Side-chain changes in an antibody Fv modelled against ribosomal protein bS16

The target is bacterial small ribosomal subunit protein bS16: MTVIRLTRMGRNKKPFYRIVVTDSRKRRDSGWIESIGYFNPVVEPKVLKIDEERYNYWLSVGAKPSEKVKKLASK

The starting Fv, numbered sequentially along each chain, is: VH: EVQLVQSGAEVKKPGSSVKVSCKASGYTLTGYRIHWVRQAPGQSLEWIGYIFPRANIKDYNQKFKNRATLTVDNPTNTAYMELSSLRSEDTAFYYCVNQGGELYYWGQGTLVTVSS VL: DIQLTQSPSTLSASVGDRVTITCRASESNIFVIFLDVTWFQQKPGKAPKLLMYATDNLASGVPSRFSGSGSGTEFTLTISSLQPDDFATYYCQQEFFQKWSFGQGTKVEVK

Here is the predicted structure of the unmutated complex.
Amino acid sequence: MTVIRLTRMGRNKKPFYRIVVTDSRKRRDSGWIESIGYFNPVVEPKVLKIDEERYNYWLSVGAKPSEKVKKLASK
Amino acid sequence: EVQLVQSGAEVKKPGSSVKVSCKASGYTLTGYRIHWVRQAPGQSLEWIGYIFPRANIKDYNQKFKNRATLTVDNPTNTAYMELSSLRSEDTAFYYCVNQGGELYYWGQGTLVTVSS
Amino acid sequence: DIQLTQSPSTLSASVGDRVTITCRASESNIFVIFLDVTWFQQKPGKAPKLLMYATDNLASGVPSRFSGSGSGTEFTLTISSLQPDDFATYYCQQEFFQKWSFGQGTKVEVK
């Protein structure tokens, strides 16, 4: 199943995130299919960048966004 | 284990095209991004672009957008980089690079020499 | 568009020296805080080899004398005690929305 979720960026487990498309059945060491956004929730205003064209493509082919990603993508 | 084996060296004339192949073993290419990078002798690494067939996406460095074409042949598990309208400045080693998240696997490189 | 500049371009050193290579990003927009750097080692006639990923993580099989650090626009690769096998060229690289750019390289050569 293809999902769209947040993953922490790999440095000191800081609360910076990539928004990634991944296969929920793949092991973590297989990586992700595509990084389509970035999110920093700890600054004000929060920093968010989503590639909307890529997001909409993945939705059109049946990818399942997490609840957090849905909220971020809707604003 | 991922292994990327590239086609052999090529000598080309200005104005022609070259197509470098990159055959994967240990993985099915369509499930992963394949990047292409070149390096002129004694020079820096330069990103050309990538292809990810499962995602139906290709993207290119703007410098190469009009001359480079990236493809994957699923039956042979082989990626290709074609560069057209060759110039002497295109003389370089061309590498395919498989990226899985934060891990990188490089092909051995293909020397393309462009001379009259 | 993110450009990476390494310093120095060439570094002369002896076995046992502590070596530091700097990689600076030119981009100053609000997305620079997401920048991670990958380090590659390249020896003459060979493809680049993954050395460090995500700024400070050693790749498999890389000796612990290598370390990475940095954030924002400035990143470093450090070799705590240079060994004969470490004379090579080092490249930093970044990825942003799957687009790559490379630093121009730092050649570490015998003094």

All structures and changes in binding described here are computational predictions, not experimental observations.

In the first trial, light D36E is predicted to be advantageous. In CDR-L1, D36 forms a salt bridge with target R11, whereas E36 pairs with target R18 and lies against target M9. Light N57 now meets target R11, and light I33 reaches target V47. The extra methylene of glutamate probably adds reach and packing while keeping a charge suited to this basic patch. The variant becomes the incumbent, the best design so far.

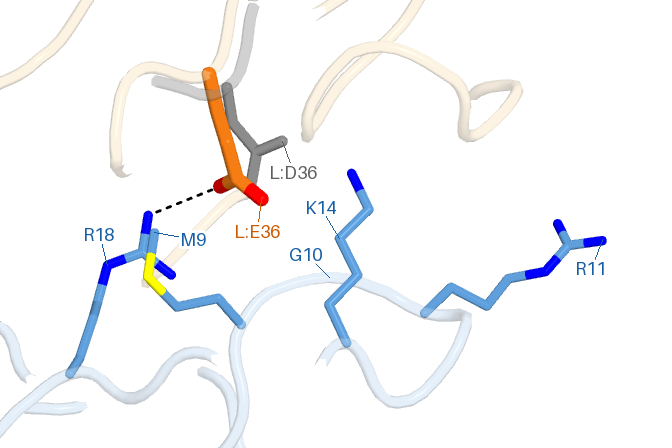
Light D36E is shown near target M9, R11 and R18, with the old side chain gray, the new one orange and target residues blue. These views use one predicted model apiece and draw its polar contacts as dashes; some don't hold up in repeat predictions, and the text doesn't count them.

The second trial, light F97L/Q98F, gives a poorer predicted binder. In the incumbent's CDR-L3, F97 rests against target I36, G37, Y38, K49 and D51, and Q98 hydrogen bonds to the backbone of target S35. The variant cannot be placed reliably, so its contacts are unknown. Losing either the broad ring or the polar amide could be responsible, and neither change is kept.

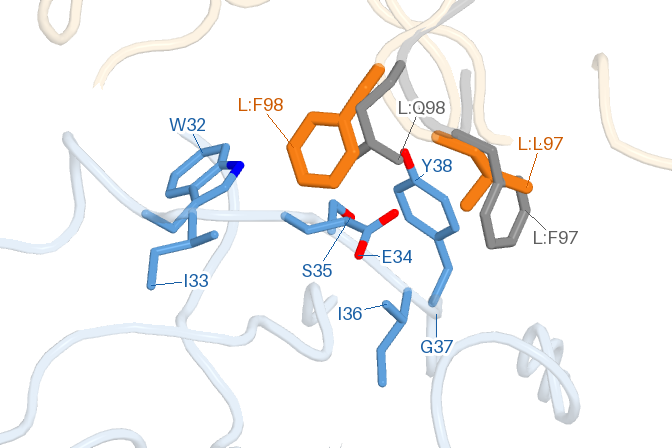
Light F97L/Q98F is laid onto the earlier design's pose, beside target W32 through Y38.

With light F96W/Q98N, the third trial, predicted binding is stronger. W96 lies on target Y38 as the phenylalanine did, and N98 preserves the glutamine's contacts with target E34 and S35, including the backbone hydrogen bond. Light A54 gains a contact with target G10. A broader ring or a less flexible amide may improve an existing fit, but the two effects cannot be separated. Both changes are carried forward.

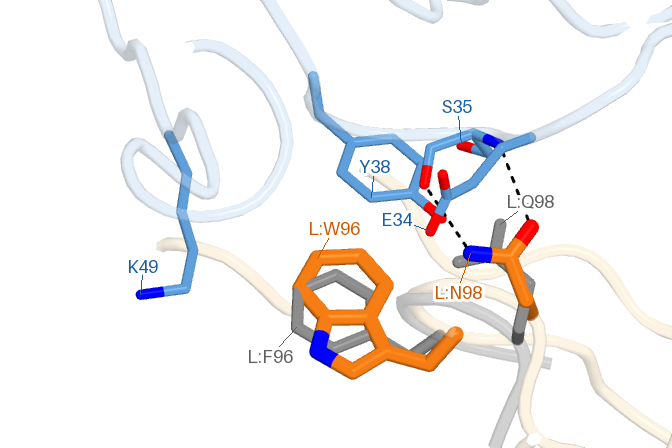
Light F96W/Q98N is shown with target E34, S35, Y38 and K49.

The fourth trial pairs heavy I57A with light F34L and is predicted to be severely damaging. Light F34 sits among target M9, F16, Y38, F39, N40 and V47, but leucine retains only F16 and Y38. In CDR-H2, heavy I57 leans on target W58, while alanine merely grazes target R54. The binder also shifts on the target. Both changes remove hydrophobic surface, which plausibly explains the loss, and the incumbent stands.

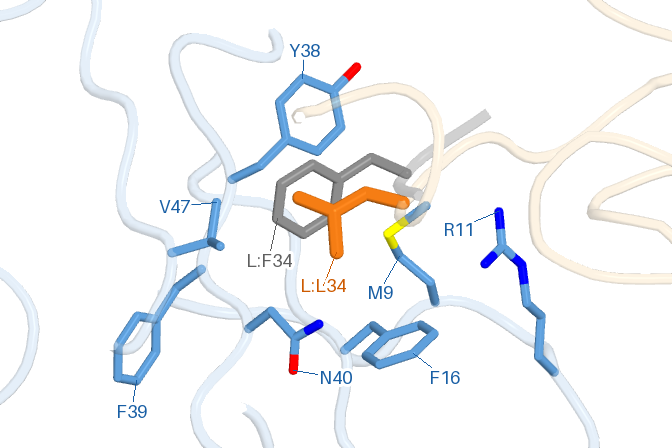
Light F34L is shown among target M9, F16, Y38, F39, N40 and V47.

Heavy G31Y, in the fifth trial, is predicted to bind worse. The backbone of this CDR-H1 glycine hydrogen bonds to target K26. Tyrosine gives up that bond and only brushes target D23, K26 and I33. Hydrogen bonds gained by heavy R33, R54 and A55 apparently do not compensate for a poorly seated ring, and the change is dropped.

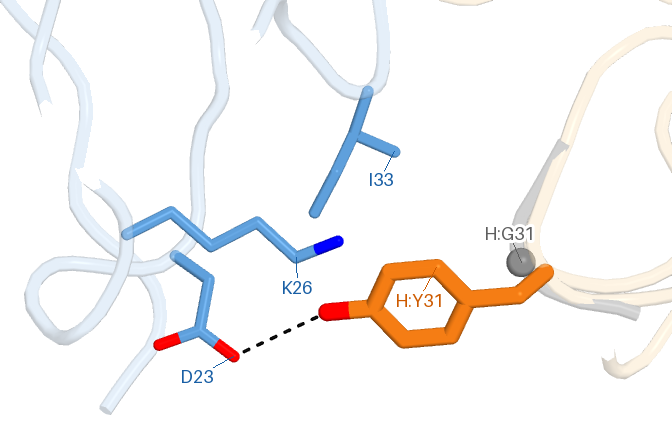
Heavy G31Y is shown near target D23, K26 and I33, with the old binder laid onto the new pose.

The sixth trial, heavy R33Q, is superior by the score. In the incumbent, this CDR-H1 arginine makes only glancing contact with target W32 and I33. Glutamine hydrogen bonds to the backbone of target I33, and light E95 gains a salt bridge with target R18. A shorter, neutral side chain may fit this strand better and avoid repulsion from a target rich in basic residues. Q33 joins the incumbent.

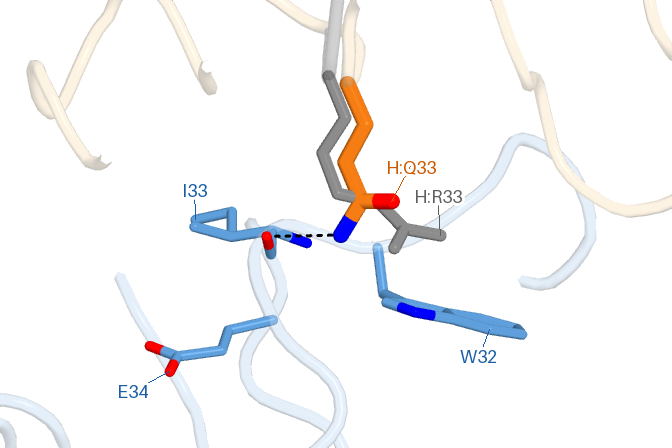
Heavy R33Q is shown beside target W32, I33 and E34.

The seventh trial applies heavy G31Y to this new background, and predicted binding is much weaker. The tyrosine now hydrogen bonds to target D23, again at the expense of the backbone bond to target K26. Light I33 loses its packing on target V47, as does light N98 on target S35. The new bond seems too little return for these losses, and G31 stays.

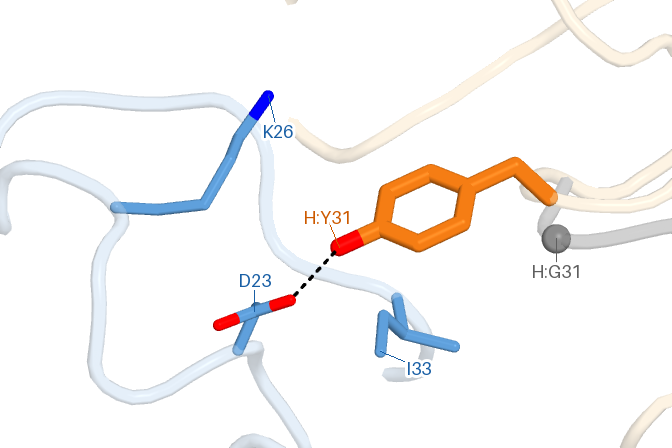
Heavy G31Y is shown with target D23, K26 and I33, the old binder being laid onto the new pose.

Light L35D, the eighth trial, is a far poorer predicted binder. The CDR-L1 leucine hardly meets the target, only skimming its K14. Aspartate approaches target M9, R11, K14 and F16 but forms no salt bridge. The pose moves, and heavy G31 and Q33 lose their hydrogen bonds. Leucine may support the shape of its own loop, a role that direct contacts would not reveal, and it is retained.

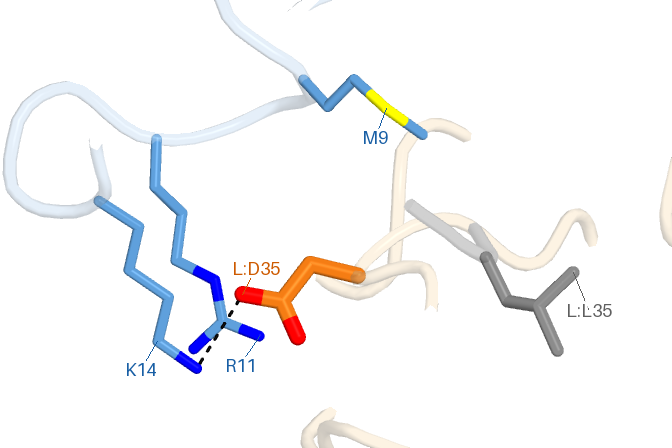
Light L35D is shown near target M9, R11 and K14, with the old binder laid onto the new pose.

In the ninth trial, heavy G101Q with light W96E is predicted to bind far worse. Heavy G101, in CDR-H3, lies at the margin of target D29, S30 and G31, while light W96 covers target Y38. No dependable pose emerges for the variant. Replacing an aromatic contact with a carboxylate is a plausible cause, though not an isolated one, and both changes are discarded.

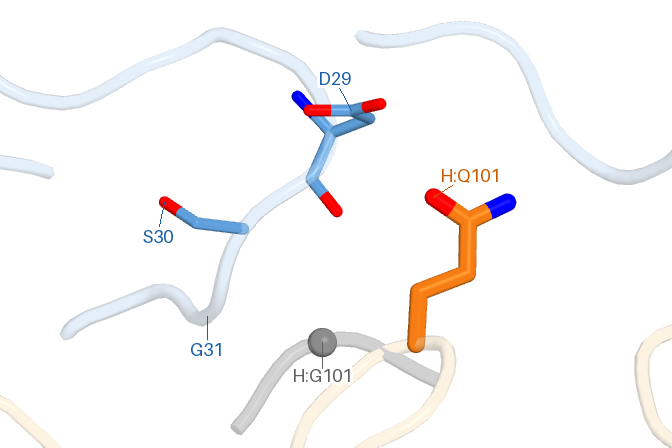
Heavy G101Q is shown beside target D29, S30 and G31.

The tenth trial, heavy Y32F with light F34I, is markedly inferior by the score. Heavy residue 32 only skirts target K26 and S30, with or without its hydroxyl. Light I34, however, keeps just target F16 from the whole pocket that phenylalanine fills. Together with the leucine variant, this suggests that a branched side chain cannot replace the flat ring, although neither was tested alone. The incumbent is unchanged.

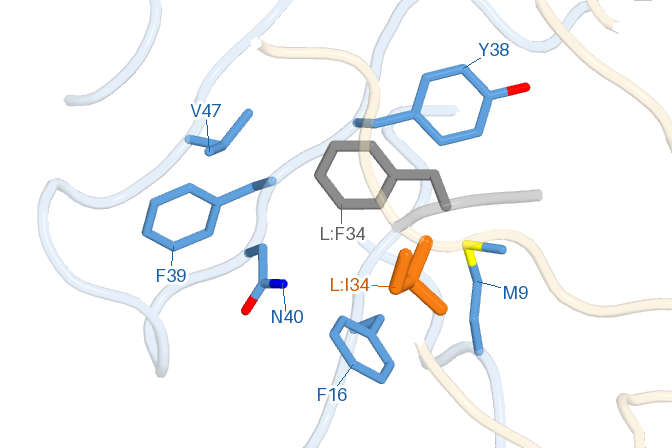
Light F34I is shown with target M9, F16, Y38, F39, N40 and V47.

Heavy G101D, the eleventh trial, is predicted to be tolerated, with essentially no gain or loss. Like the glycine, aspartate only brushes the target loop around S30 and G31. There is apparently room for a side chain here, which points toward light W96E in the ninth trial, though glutamine and aspartate need not behave alike. The incumbent keeps G101.

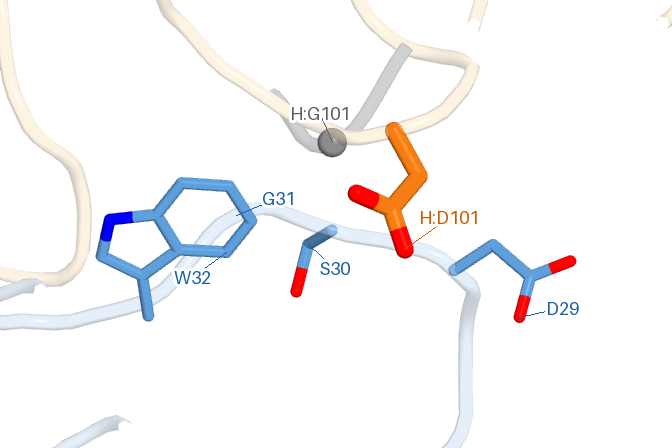
Heavy G101D is shown near target D29, S30, G31 and W32.

Predicted binding is weaker in the twelfth trial, heavy G100I with light E36Y. In this incumbent, light E36 forms a salt bridge with target K14 and a hydrogen bond to the backbone of target G10. Tyrosine loses both, although it stays on target M9 and hydrogen bonds to target R18. Heavy G100 grazes target S30 and G31, isoleucine finds no stable partner, and heavy G31 and Q33 lose their hydrogen bonds. Either the lost charge or a disturbed CDR-H3 could account for the result, and neither change is adopted.

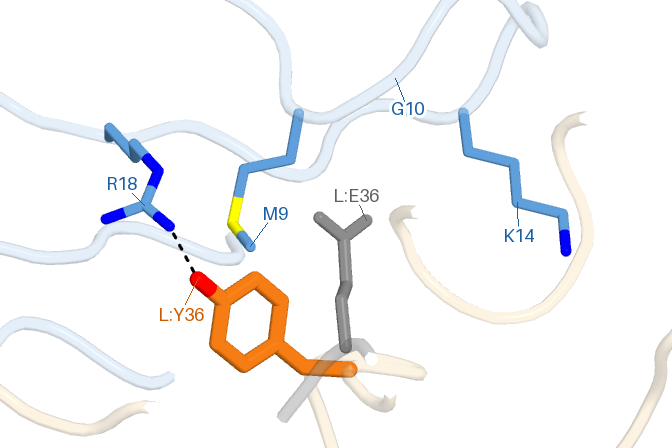
Light E36Y is shown with target M9, G10, K14 and R18.

The thirteenth trial combines heavy G31A with light E95K and is predicted to be strongly damaging. The backbone bond from heavy G31 to target K26 and the salt bridge from light E95 to target R18 both disappear, and neither replacement holds a steady contact. Light F97 and N98 also lose their hydrogen bonds to the target. Lysine facing arginine may push CDR-L3 out of place, though the alanine could share the blame. Both changes are rejected.

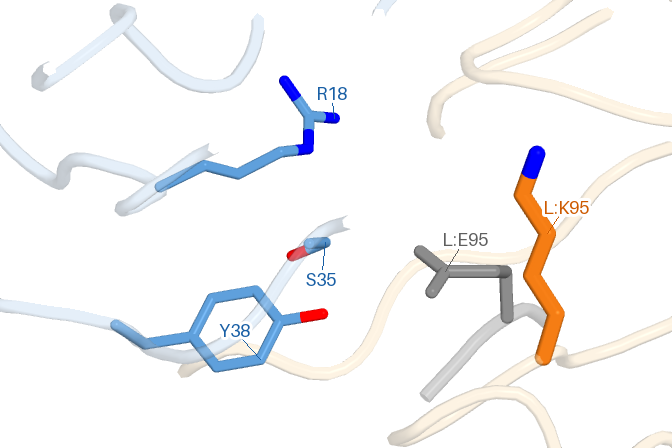
Light E95K is shown near target R18, S35 and Y38.

For light I33L, the fourteenth trial, predicted binding is much weaker. The CDR-L1 isoleucine nestles against target N40 and V47, whereas leucine turns to target V43, and heavy G31 loses its bond to target K26. Because these side chains are isomers, shape is the likely issue, although the contacts alone hardly explain so large an effect. I33 remains.

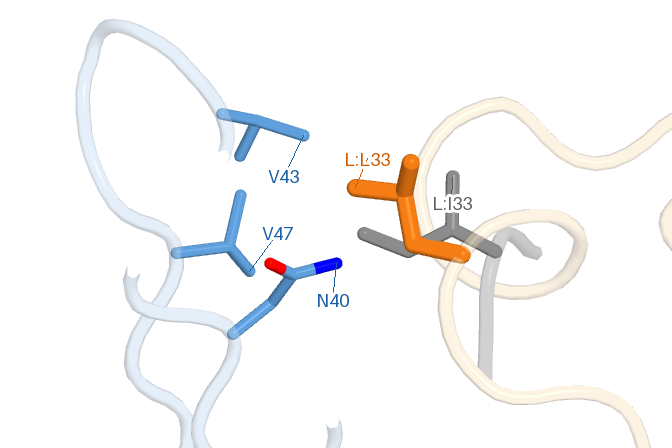
Light I33L is shown with target N40, V43 and V47.

Heavy F52L/I57Y, the fifteenth trial, gives a better predicted binder. In CDR-H2, position 52 moves its contact from target I33 to E34, and position 57 from target W58 to R54, where an aromatic ring suits the arginine's flat, charged group. Heavy R54 gains a hydrogen bond to target T2 and packs against target I33, while heavy A55 reaches target Y57. The loop appears to settle more fully as a unit, and the pair enters the incumbent.

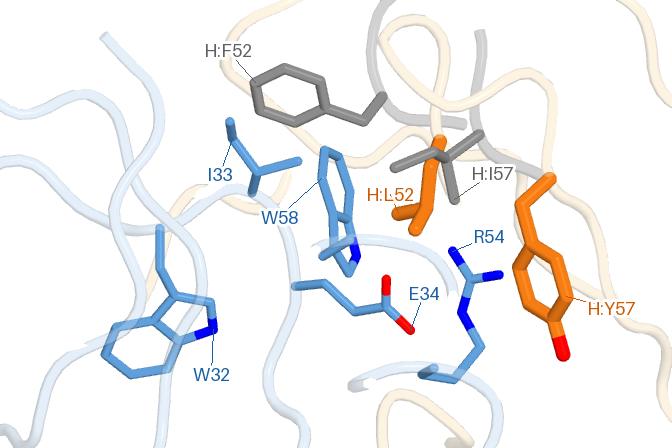
Heavy F52L/I57Y is shown with target W32, I33, E34, R54 and W58.

The sixteenth trial, heavy L29S with light F31L, is inferior by the score. Light F31 spans target V47 and K49, but leucine reaches only K49. Heavy position 29 has no lasting target contact in either form, yet heavy R54 loses target T2 and I33. Reduced packing and weaker internal support for the heavy loops are both possible causes. Neither change is carried forward.

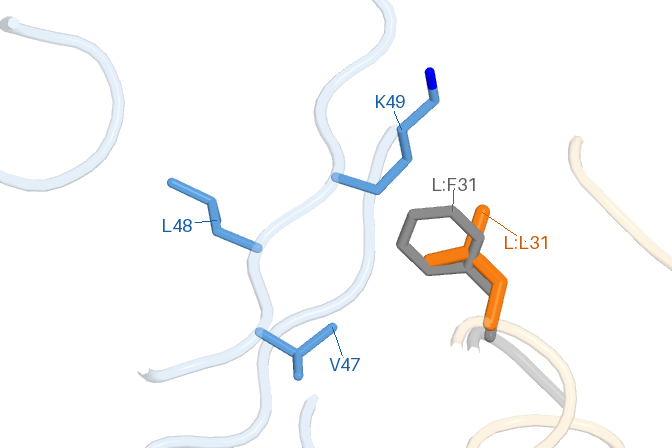
Light F31L is shown beside target V47, L48 and K49.

In the seventeenth trial, light W96L/N98Y is predicted to bind much worse. Leucine still touches target Y38, and Y98 keeps the backbone bond to target S35 while adding a hydrogen bond to target W32. Elsewhere, light E36 loses its bond to target G10, light D56 its salt bridge with target K13, and light I33 its contact with target F16. The local contacts do not explain the decline, but a smaller residue at 96 or a bulkier one at 98 may unsettle the light chain's fit. The incumbent holds.

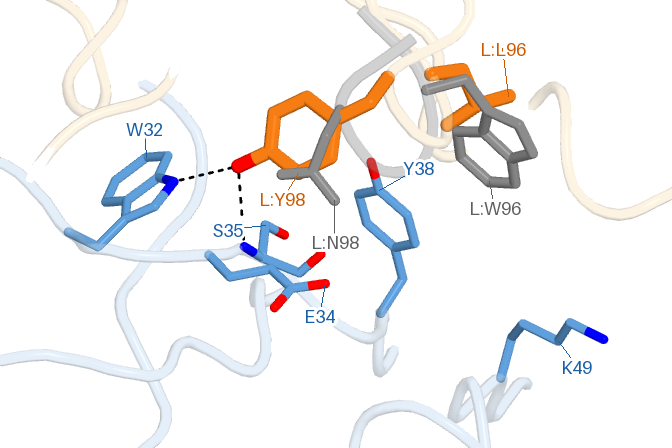
Light W96L/N98Y is shown with target W32, E34, S35, Y38 and K49.

The eighteenth trial, heavy G31Y/A55V, is predicted to be advantageous. In place of the glycine's backbone bond, Y31 now packs against target D23 and K26 and hydrogen bonds to target R25. V55 keeps the alanine's contacts with target Y57 and W58 while offering more hydrophobic surface, and heavy R54 gains a salt bridge with target D23. Since G31Y alone was unfavorable in earlier backgrounds, the valine may supply the gain, or the altered CDR-H2 may let the tyrosine seat properly. Both changes are kept.

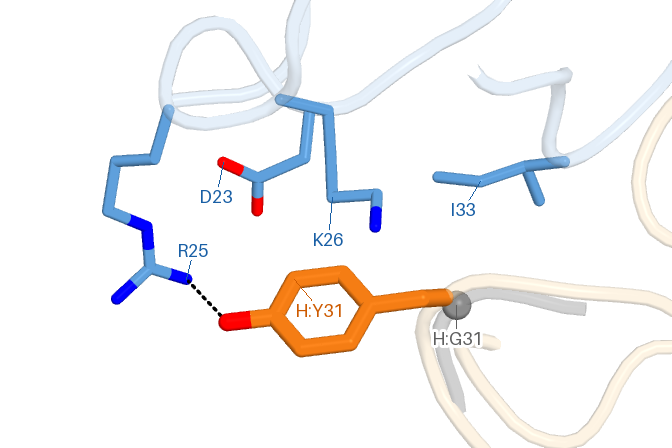
Heavy G31Y is shown with target D23, R25, K26 and I33.

This variant is the best design overall, a far better predicted binder than the start, with a confidently modelled interface. It carries heavy G31Y/R33Q/F52L/A55V/I57Y and light D36E/F96W/Q98N.

Its sequence is: VH: EVQLVQSGAEVKKPGSSVKVSCKASGYTLTYYQIHWVRQAPGQSLEWIGYILPRVNYKDYNQKFKNRATLTVDNPTNTAYMELSSLRSEDTAFYYCVNQGGELYYWGQGTLVTVSS VL: DIQLTQSPSTLSASVGDRVTITCRASESNIFVIFLEVTWFQQKPGKAPKLLMYATDNLASGVPSRFSGSGSGTEFTLTISSLQPDDFATYYCQQEWFNKWSFGQGTKVEVK

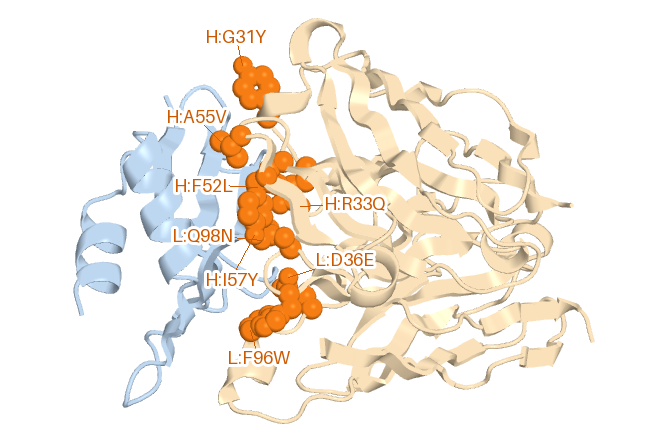
The final complex is shown with the target pale blue, the binder pale orange and side chains that differ from the start as orange spheres.

Against bS16, the predictions favor a light chain with aromatic residues at 31, 34, 96 and 97, covering the surface around target F16, Y38, V47 and K49, and with isoleucine at 33 and leucine at 35. They favor glutamates at light 36 and 95, facing the basic patch around target R11, K14 and R18, and small neutral amides at heavy 33 and light 98, bonding to the backbone of target I33 and S35. In the heavy chain, the preferred CDR-H2 has L52, R54, V55 and Y57, with the last two meeting the target helix at R54, Y57 and W58. Tyrosine at heavy 31 is favored only alongside that loop, and heavy 101 accepts aspartate without benefit.

The predictions argue against replacing the light chain's aromatic rings with aliphatic or charged side chains, or placing a positive charge opposite target R18, although this evidence comes from paired changes. Single changes add that an acid near basic residues is not always helpful, and that even exchanging isoleucine for leucine can greatly weaken predicted binding.